Mutating a nanobody against a secreted protein from Actinomycetes

The surface covered by this nanobody was a patch of beta strands and neighbouring loops on a secreted protein from Actinomycetes, where aromatic and aliphatic side chains lay among arginines and other polar groups.

Target sequence: MRYLSIPFAVLAAGACLSFATPAGATSTPVSAPAAVDGYQVVTLPNANVPNFQRRTVTCPAGKRVIGGGAEAQGNEAILVGSFPTPSGNGWIGLGRQTGNSTVGISVFAICANA

Starting nanobody (VHH): EVQLVESGGGLVQAGDSLRLSCTASGRLPSNYLLAWFRQAPGKEREFVSVILVSRGITDYADSVRGRFSISADSAKNTVYLQMNSLKPEDTAVYYCAVQDFNNPSDLPLQDAMEHWGQGTQVTVSS

Predicted structure:
Amino acid sequence: MRYLSIPFAVLAAGACLSFATPAGATSTPVSAPAAVDGYQVVTLPNANVPNFQRRTVTCPAGKRVIGGGAEAQGNEAILVGSFPTPSGNGWIGLGRQTGNSTVGISVFAICANA
Amino acid sequence: EVQLVESGGGLVQAGDSLRLSCTASGRLPSNYLLAWFRQAPGKEREFVSVILVSRGITDYADSVRGRFSISADSAKNTVYLQMNSLKPEDTAVYYCAVQDFNNPSDLPLQDAMEHWGQGTQVTVSS
């Protein structure tokens, strides 16, 4: 069984016997956990590129990368690298396979509003 | 900035071996790719071999696979290209080049290189 749980904590203003005990602070109303604003996965689908050639996927304008990944496909393929762009708006993937000058690479970025 | 010096070229006979060296000086990135390219007379420069120095991951052009071997000595900032079973078609000027591993460019490897050596001549006679 899978559950989606939203932590909940609540509060109300205390009674205003403020004439008496002012600092009996009320807790703030419980807010729902924030969703990741502008969450979007963008993907650069698998394509053959030369070994060691980078493939870069970029988040849409106004978004930043918050995660990503890549896959290398081929004969004894190695994912050589998977990391964010220095600008923080995309993801880089590269790899190589054995016995061929090209390798299949796919890349995805997880994007969110800045 | 970064300077690259190739050495070890020369005149040899078919079937011989040579070892080229590429020694780097200046401020190298902590993680870099080093590649060898070659250019024969009247031909376009072509990829020979590459190494990601930090992890020792390599690749080779099909024309040299099984005959050439790339390796690094990080303590000396030097990368070697061991060339065995040399053929006349291996005759070329050999260049080393480097690229910061985190370079975001999608350009082909040769076009993404940031620093180039001056080259060393390899001549293989019949």

All structures and binding outcomes here came from computational prediction, and none was measured. Residues are numbered sequentially along each chain, not by an antibody scheme. In each round a script mutated the best design so far, called the reference.

1. L33W/Q99W/N103Q/S105W ranked far lower than the starting design, which remained the reference. Leu33 in CDR1 had rested against target Phe52, while in CDR3 Gln99 and the backbone of Asn103 had hydrogen-bonded to target Arg54. The variant could not be placed reliably on the target. Three new tryptophans may have been too bulky for this region, but no single mutation could be blamed.

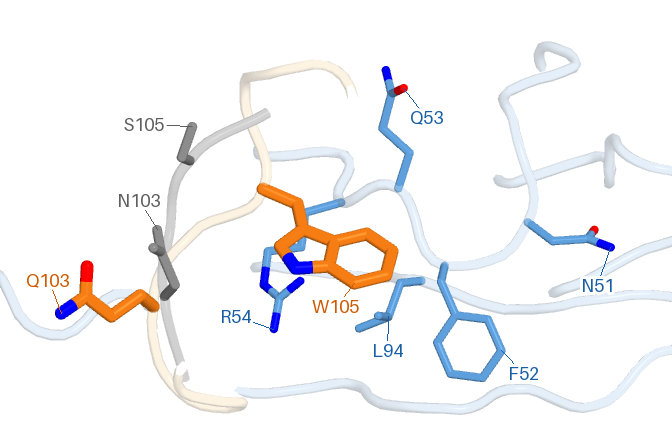
S105W and N103Q are laid onto the earlier pose near target Phe52, Gln53 and Arg54, with old side chains gray, new ones orange and target residues blue. Dashes in these pictures mark polar contacts in a single prediction; a bond that most other predictions lack is treated as absent in the text.

2. V50W/I57L/Q99R/N102Y was a much poorer predicted binder and was dropped. Val50 and Ile57 in CDR2 had both touched target Phe52, and no dependable binding geometry emerged after the change. Tryptophan may have crowded that ring, and an arginine replacing binder Gln99 would have put a positive charge beside target Arg54.

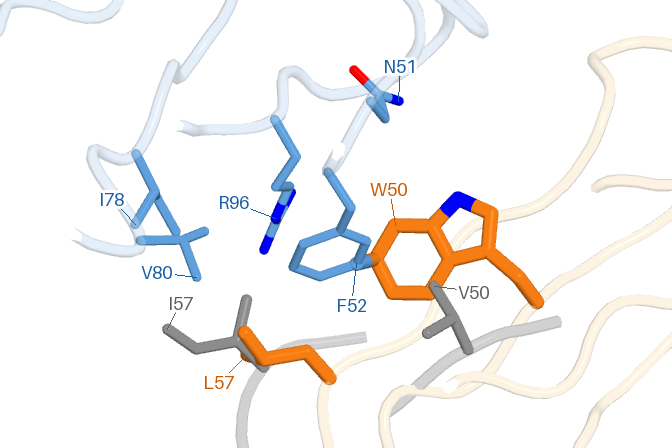
I57L and V50W are shown with target Phe52, Ile78, Val80 and Arg96.

3. F101I/N102Y/N103S/L107K left predicted affinity about the same, so the reference stood. In CDR3, Ile101 kept the contacts with target Phe83 and Leu94 but lost target Val80, while Tyr102 settled against target Phe83. Binder Ser103 preserved the hydrogen bond to target Arg54, as suits a bond made by the backbone. Gains and losses may have cancelled.

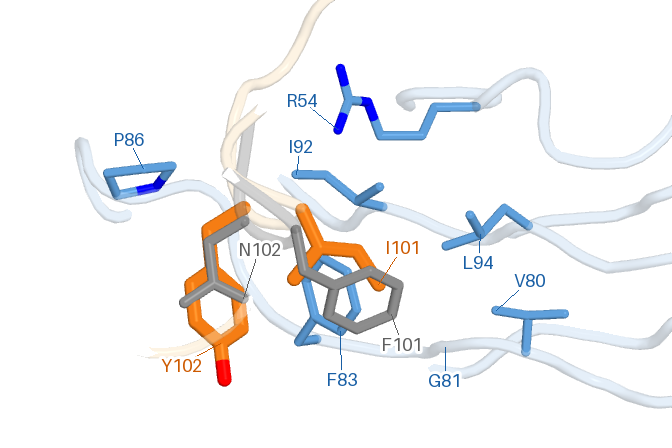
F101I and N102Y appear beside target Arg54, Val80, Phe83 and Leu94.

4. V50I/N102R outperformed the starting design in silico and became the reference. Binder Ile50, one carbon larger than valine, stayed on target Phe52, and Leu109 of CDR3 joined it there. Binder Arg102 lay against target Phe83, which asparagine had only grazed. Fuller coverage of these two rings was a plausible cause, although the mutations were not tested separately.

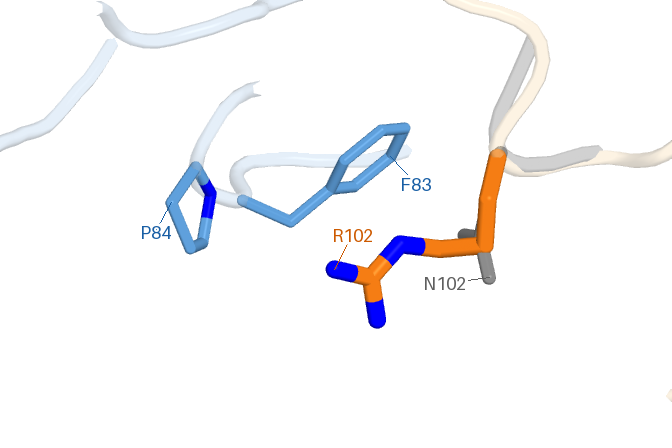
N102R is shown with target Phe83 and Pro84.

5. With D59W/F101Y, predicted affinity was lower, and neither mutation was kept. Trp59 in CDR2 reached target Thr98 and Asn100 but gave up the aspartate's hydrogen bond to target Asn51 and its contact with target Arg96. Binder Tyr101 hydrogen-bonded to the backbone of target Val80, yet lost the packing against target Val80, Gly81 and Leu94. The new interactions apparently did not repay the old.

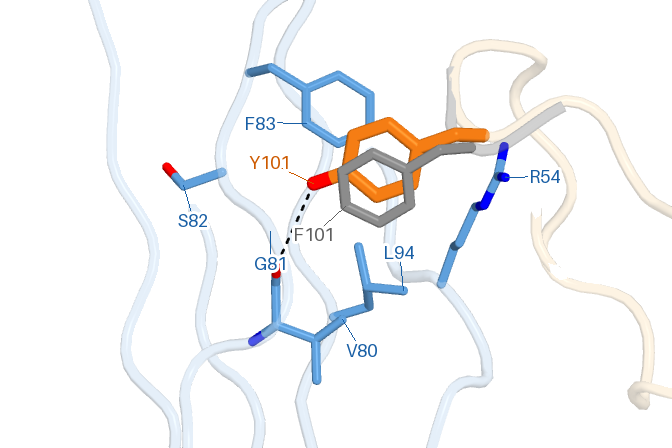
F101Y is drawn among target Arg54, Val80, Gly81, Phe83 and Leu94.

6. I50L/L52F/R102Y/L107F was predicted to destabilize the complex greatly and was discarded. Binder Leu50 and Tyr102 still met target Phe52 and Phe83, respectively, while neither new phenylalanine found a substantial contact. Elsewhere, binder Leu33 came off target Phe52, and binder Asp59 stopped packing against target Asn51 and Arg96. The reshaped CDR2 side chains may have displaced their neighbours.

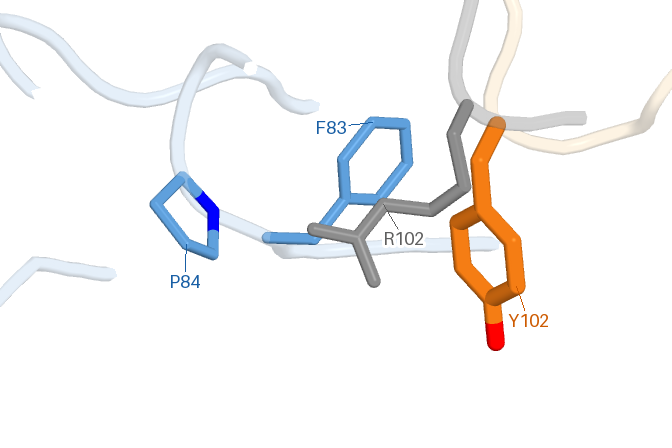
R102Y appears with target Phe83 and Pro84.

7. R55E/I57F, both in CDR2, ranked far below the reference and was not retained. Binder Arg55 had hydrogen-bonded to the backbone of target Val80, whereas glutamate, which cannot donate such a bond, found no lasting partner. Binder Phe57 stayed on target Phe52, but binder Thr58 and Asp59 both lost target Arg96. Either the charge reversal or the larger ring could have unsettled this stretch.

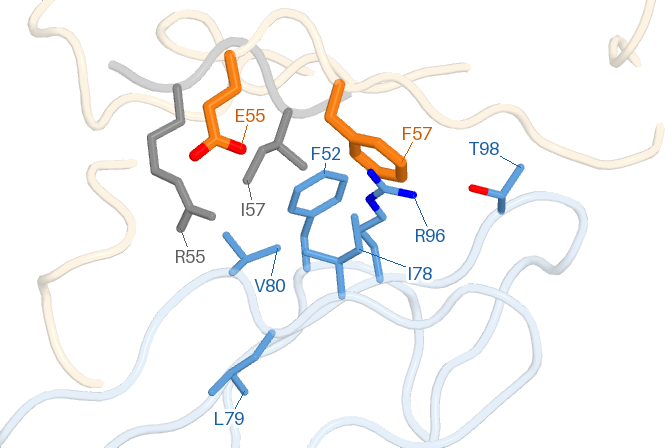
I57F and R55E are shown near target Phe52, Ile78, Val80 and Arg96.

8. F101T/L109W underperformed in silico, leaving the reference in place. Binder Thr101 still touched target Phe83 and Leu94 but lost target Val80, Gly81 and the backbone hydrogen bond to target Arg54. Binder Trp109 added hydrogen bonds to target Asn51 and Gln53, while binder Thr58 and Asp59 let go of target Arg96. Gains around the tryptophan seemed insufficient to offset the losses.

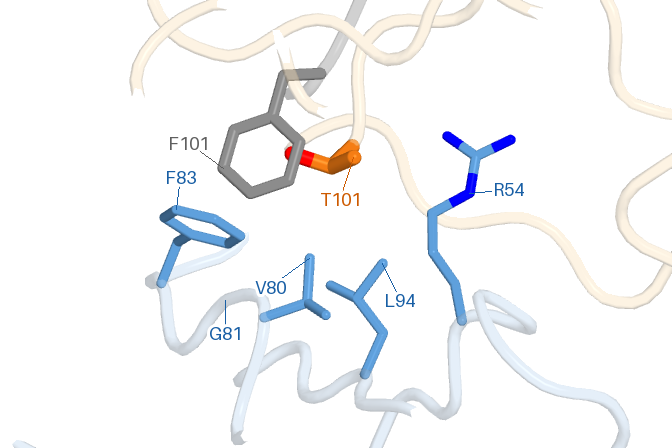
F101T is drawn with target Arg54, Val80, Phe83 and Leu94.

9. T58S/D100N ranked level with the reference and was not adopted. Binder position 58 still hydrogen-bonded to target Arg96, and binder position 100 to target Arg54. Both bonds used the nanobody's main chain, which probably explains why these conservative side-chain swaps mattered so little.

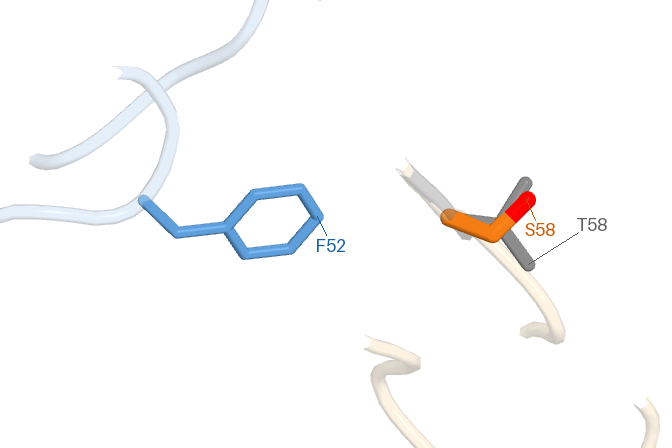
T58S is shown with target Phe52.

10. R55S/F101L/R102G/P108K gave far lower predicted affinity and was rejected. The mutations removed the binder arginines that had met the backbone of target Val80 and the ring of target Phe83, along with the phenylalanine spanning target Val80, Phe83 and Leu94. No trustworthy placement was found, so the cost of each change remained unknown.

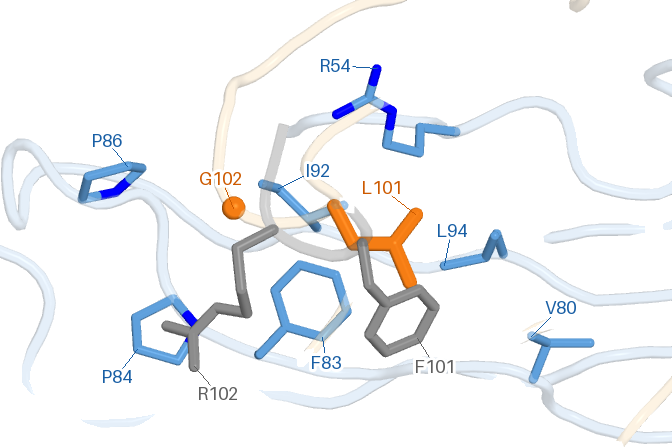
F101L and R102G appear among target Arg54, Val80, Phe83 and Leu94.

11. I50V/F101I/R102L/P108S made a poorer predicted binder, and the reference held. Binder Val50 still touched target Phe52, but binder Leu109 no longer did, mirroring round 4. Binder Ile101 and Leu102 both met target Phe83, though position 101 lost target Val80 and Gly81. Thinner hydrophobic packing was one reasonable reading.

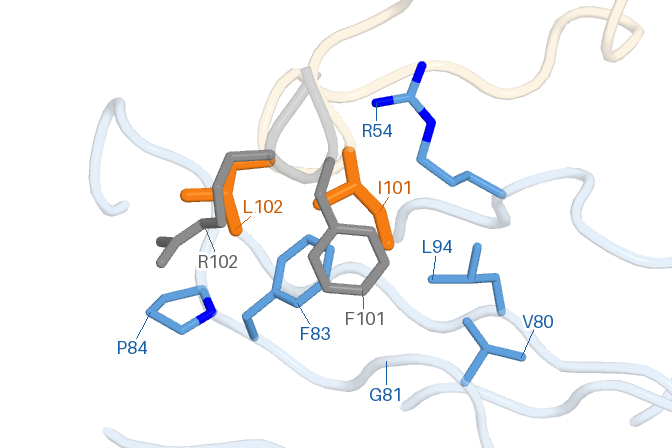
F101I and R102L are shown beside target Val80, Gly81, Phe83 and Leu94.

12. L52A/F101A/S105N/L107S was predicted to stabilize the complex and was carried forward as the reference. Binder positions 52 and 107 remained marginal to the interface. Binder Ala101 kept target Phe83 and Leu94 while giving up its other contacts. Further along CDR3, Asn105 formed a backbone hydrogen bond to target Arg54, Pro104 gained target Thr85 and Ile92, and Asp106 packed against target Thr56. Smaller side chains may have let the loop seat differently.

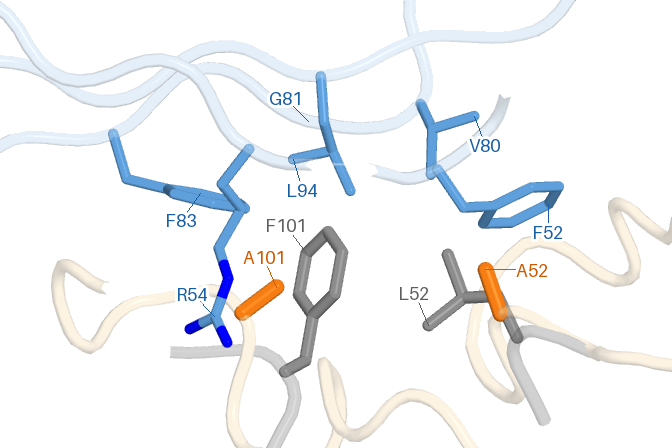
F101A and L52A are drawn with target Phe52, Arg54, Val80, Phe83 and Leu94.

13. I50L/T58P/A101L/E114I underperformed the new reference by a wide margin in silico and was set aside. Proline, which lacks an amide hydrogen and restricts the main chain, did not keep binder Thr58's backbone bond to target Arg96. Nearby, binder Ile57 lost target Ile78, and binder Asp59 lost its hydrogen bond to target Asn51. Binder Leu101 added contact with target Arg54, so the visible damage pointed mainly to CDR2.

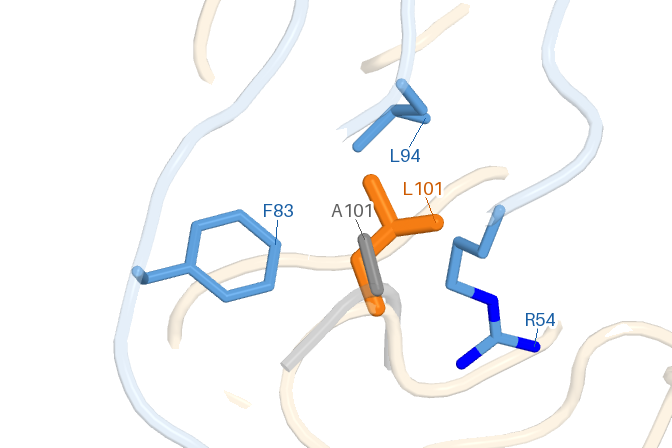
A101L appears with target Arg54, Phe83 and Leu94.

14. D59Q/D106E lowered predicted affinity sharply and was not kept. Binder Gln59 exchanged the hydrogen bond to target Asn51 for one to the backbone of target Gln97. Binder Glu106 held on to the backbone of target Thr56 but lost the bond to its side chain and the packing against target Arg54. Each replacement was one methylene longer, suggesting that aspartate's short reach mattered at one or both sites.

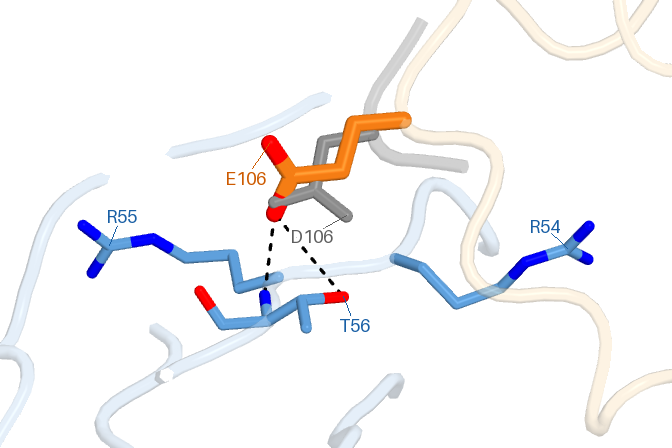
D106E is shown against target Arg54, Arg55 and Thr56.

15. Q99V/R102G/N103V ranked higher and took over as the reference. Binder Val99 lost the hydrogen bond to target Arg54, while binder Val103 kept its own through the backbone. Binder Gly102 only brushed target Phe83, and Asn31 of CDR1 now lay against that ring. Glycine may have eased the shape of CDR3, but the contacts did not clearly explain the gain.

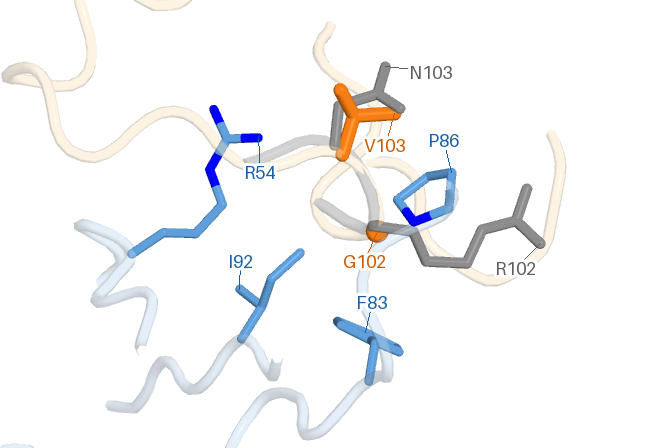
R102G and N103V are drawn near target Arg54, Phe83, Pro86 and Ile92.

16. G102D/D106L/L109P was a far poorer predicted binder, so the reference was unchanged. Binder Asp106 had engaged the target from Gln53 to Thr56, and binder Leu109 had covered target Phe52. The variant had no convincing bound arrangement. Leucine cannot make aspartate's side-chain hydrogen bonds, though the other two mutations could also have distorted CDR3.

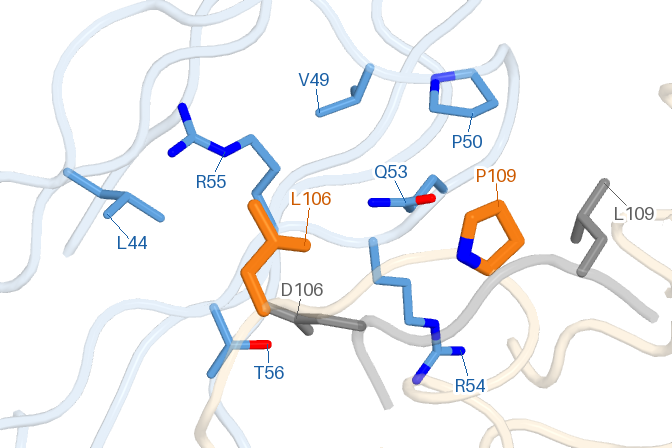
D106L and L109P appear with target Gln53, Arg54, Arg55 and Thr56.

17. D59V/G102P/D106N was predicted to destabilize the complex severely and was discarded. Its position on the target was too uncertain to read contacts from. Valine could not replace binder Asp59's hydrogen bond to target Asn51, asparagine removed a negative charge beside target Arg54 and Arg55, and proline restricted a flexible CDR3 position. Any of these might have contributed.

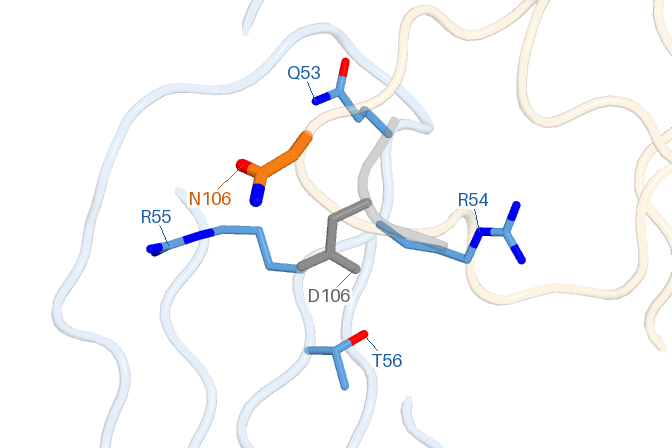
D106N is laid onto the earlier pose beside target Gln53, Arg54, Arg55 and Thr56.

The best design overall came from round 15. It ranked far higher than the start, had a confidently predicted interface, and carried V50I/L52A/Q99V/F101A/N102G/N103V/S105N/L107S, accumulated in rounds 4, 12 and 15.

Final nanobody: EVQLVESGGGLVQAGDSLRLSCTASGRLPSNYLLAWFRQAPGKEREFVSIIAVSRGITDYADSVRGRFSISADSAKNTVYLQMNSLKPEDTAVYYCAVVDAGVPNDSPLQDAMEHWGQGTQVTVSS

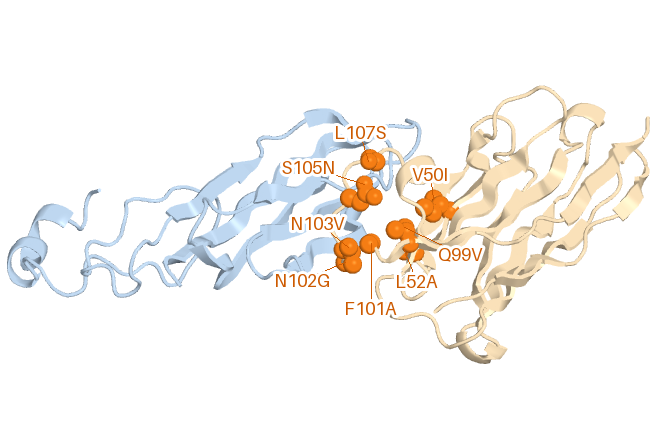
The whole final complex is shown with the target pale blue, the binder pale orange and the side chains that differ from the start as orange spheres.

For this target, the predictions favored aliphatic side chains around target Phe52, supplied by binder Leu33, Ile50 and Leu109, with binder Ile57 on nearby target Ile78 and Val80. Every variant placing an aromatic ring at one of these positions ranked lower, as did both with Leu50, though always alongside other mutations. In CDR2, the favored designs also kept Arg55 for the backbone of target Val80, Asp59 for target Asn51, and a main chain at position 58 able to bond to target Arg96, which threonine and serine provided and proline did not.

In CDR3, the predictions favored backbone hydrogen bonds from positions 100, 103 and 105 to target Arg54, with Pro104 against target Thr56, Thr85 and Ile92. Large side chains were unnecessary at binder positions 101 and 102, where alanine and glycine served in the best combination, although smaller residues did not always help. Binder Asp106 offered a short, charged side chain beside target Arg54, Arg55 and Thr56, and all variants replacing it ranked far lower, again with other changes present. The safest course by these predictions was to preserve binder Arg55, Asp59 and Asp106 and avoid aromatic bulk around target Phe52.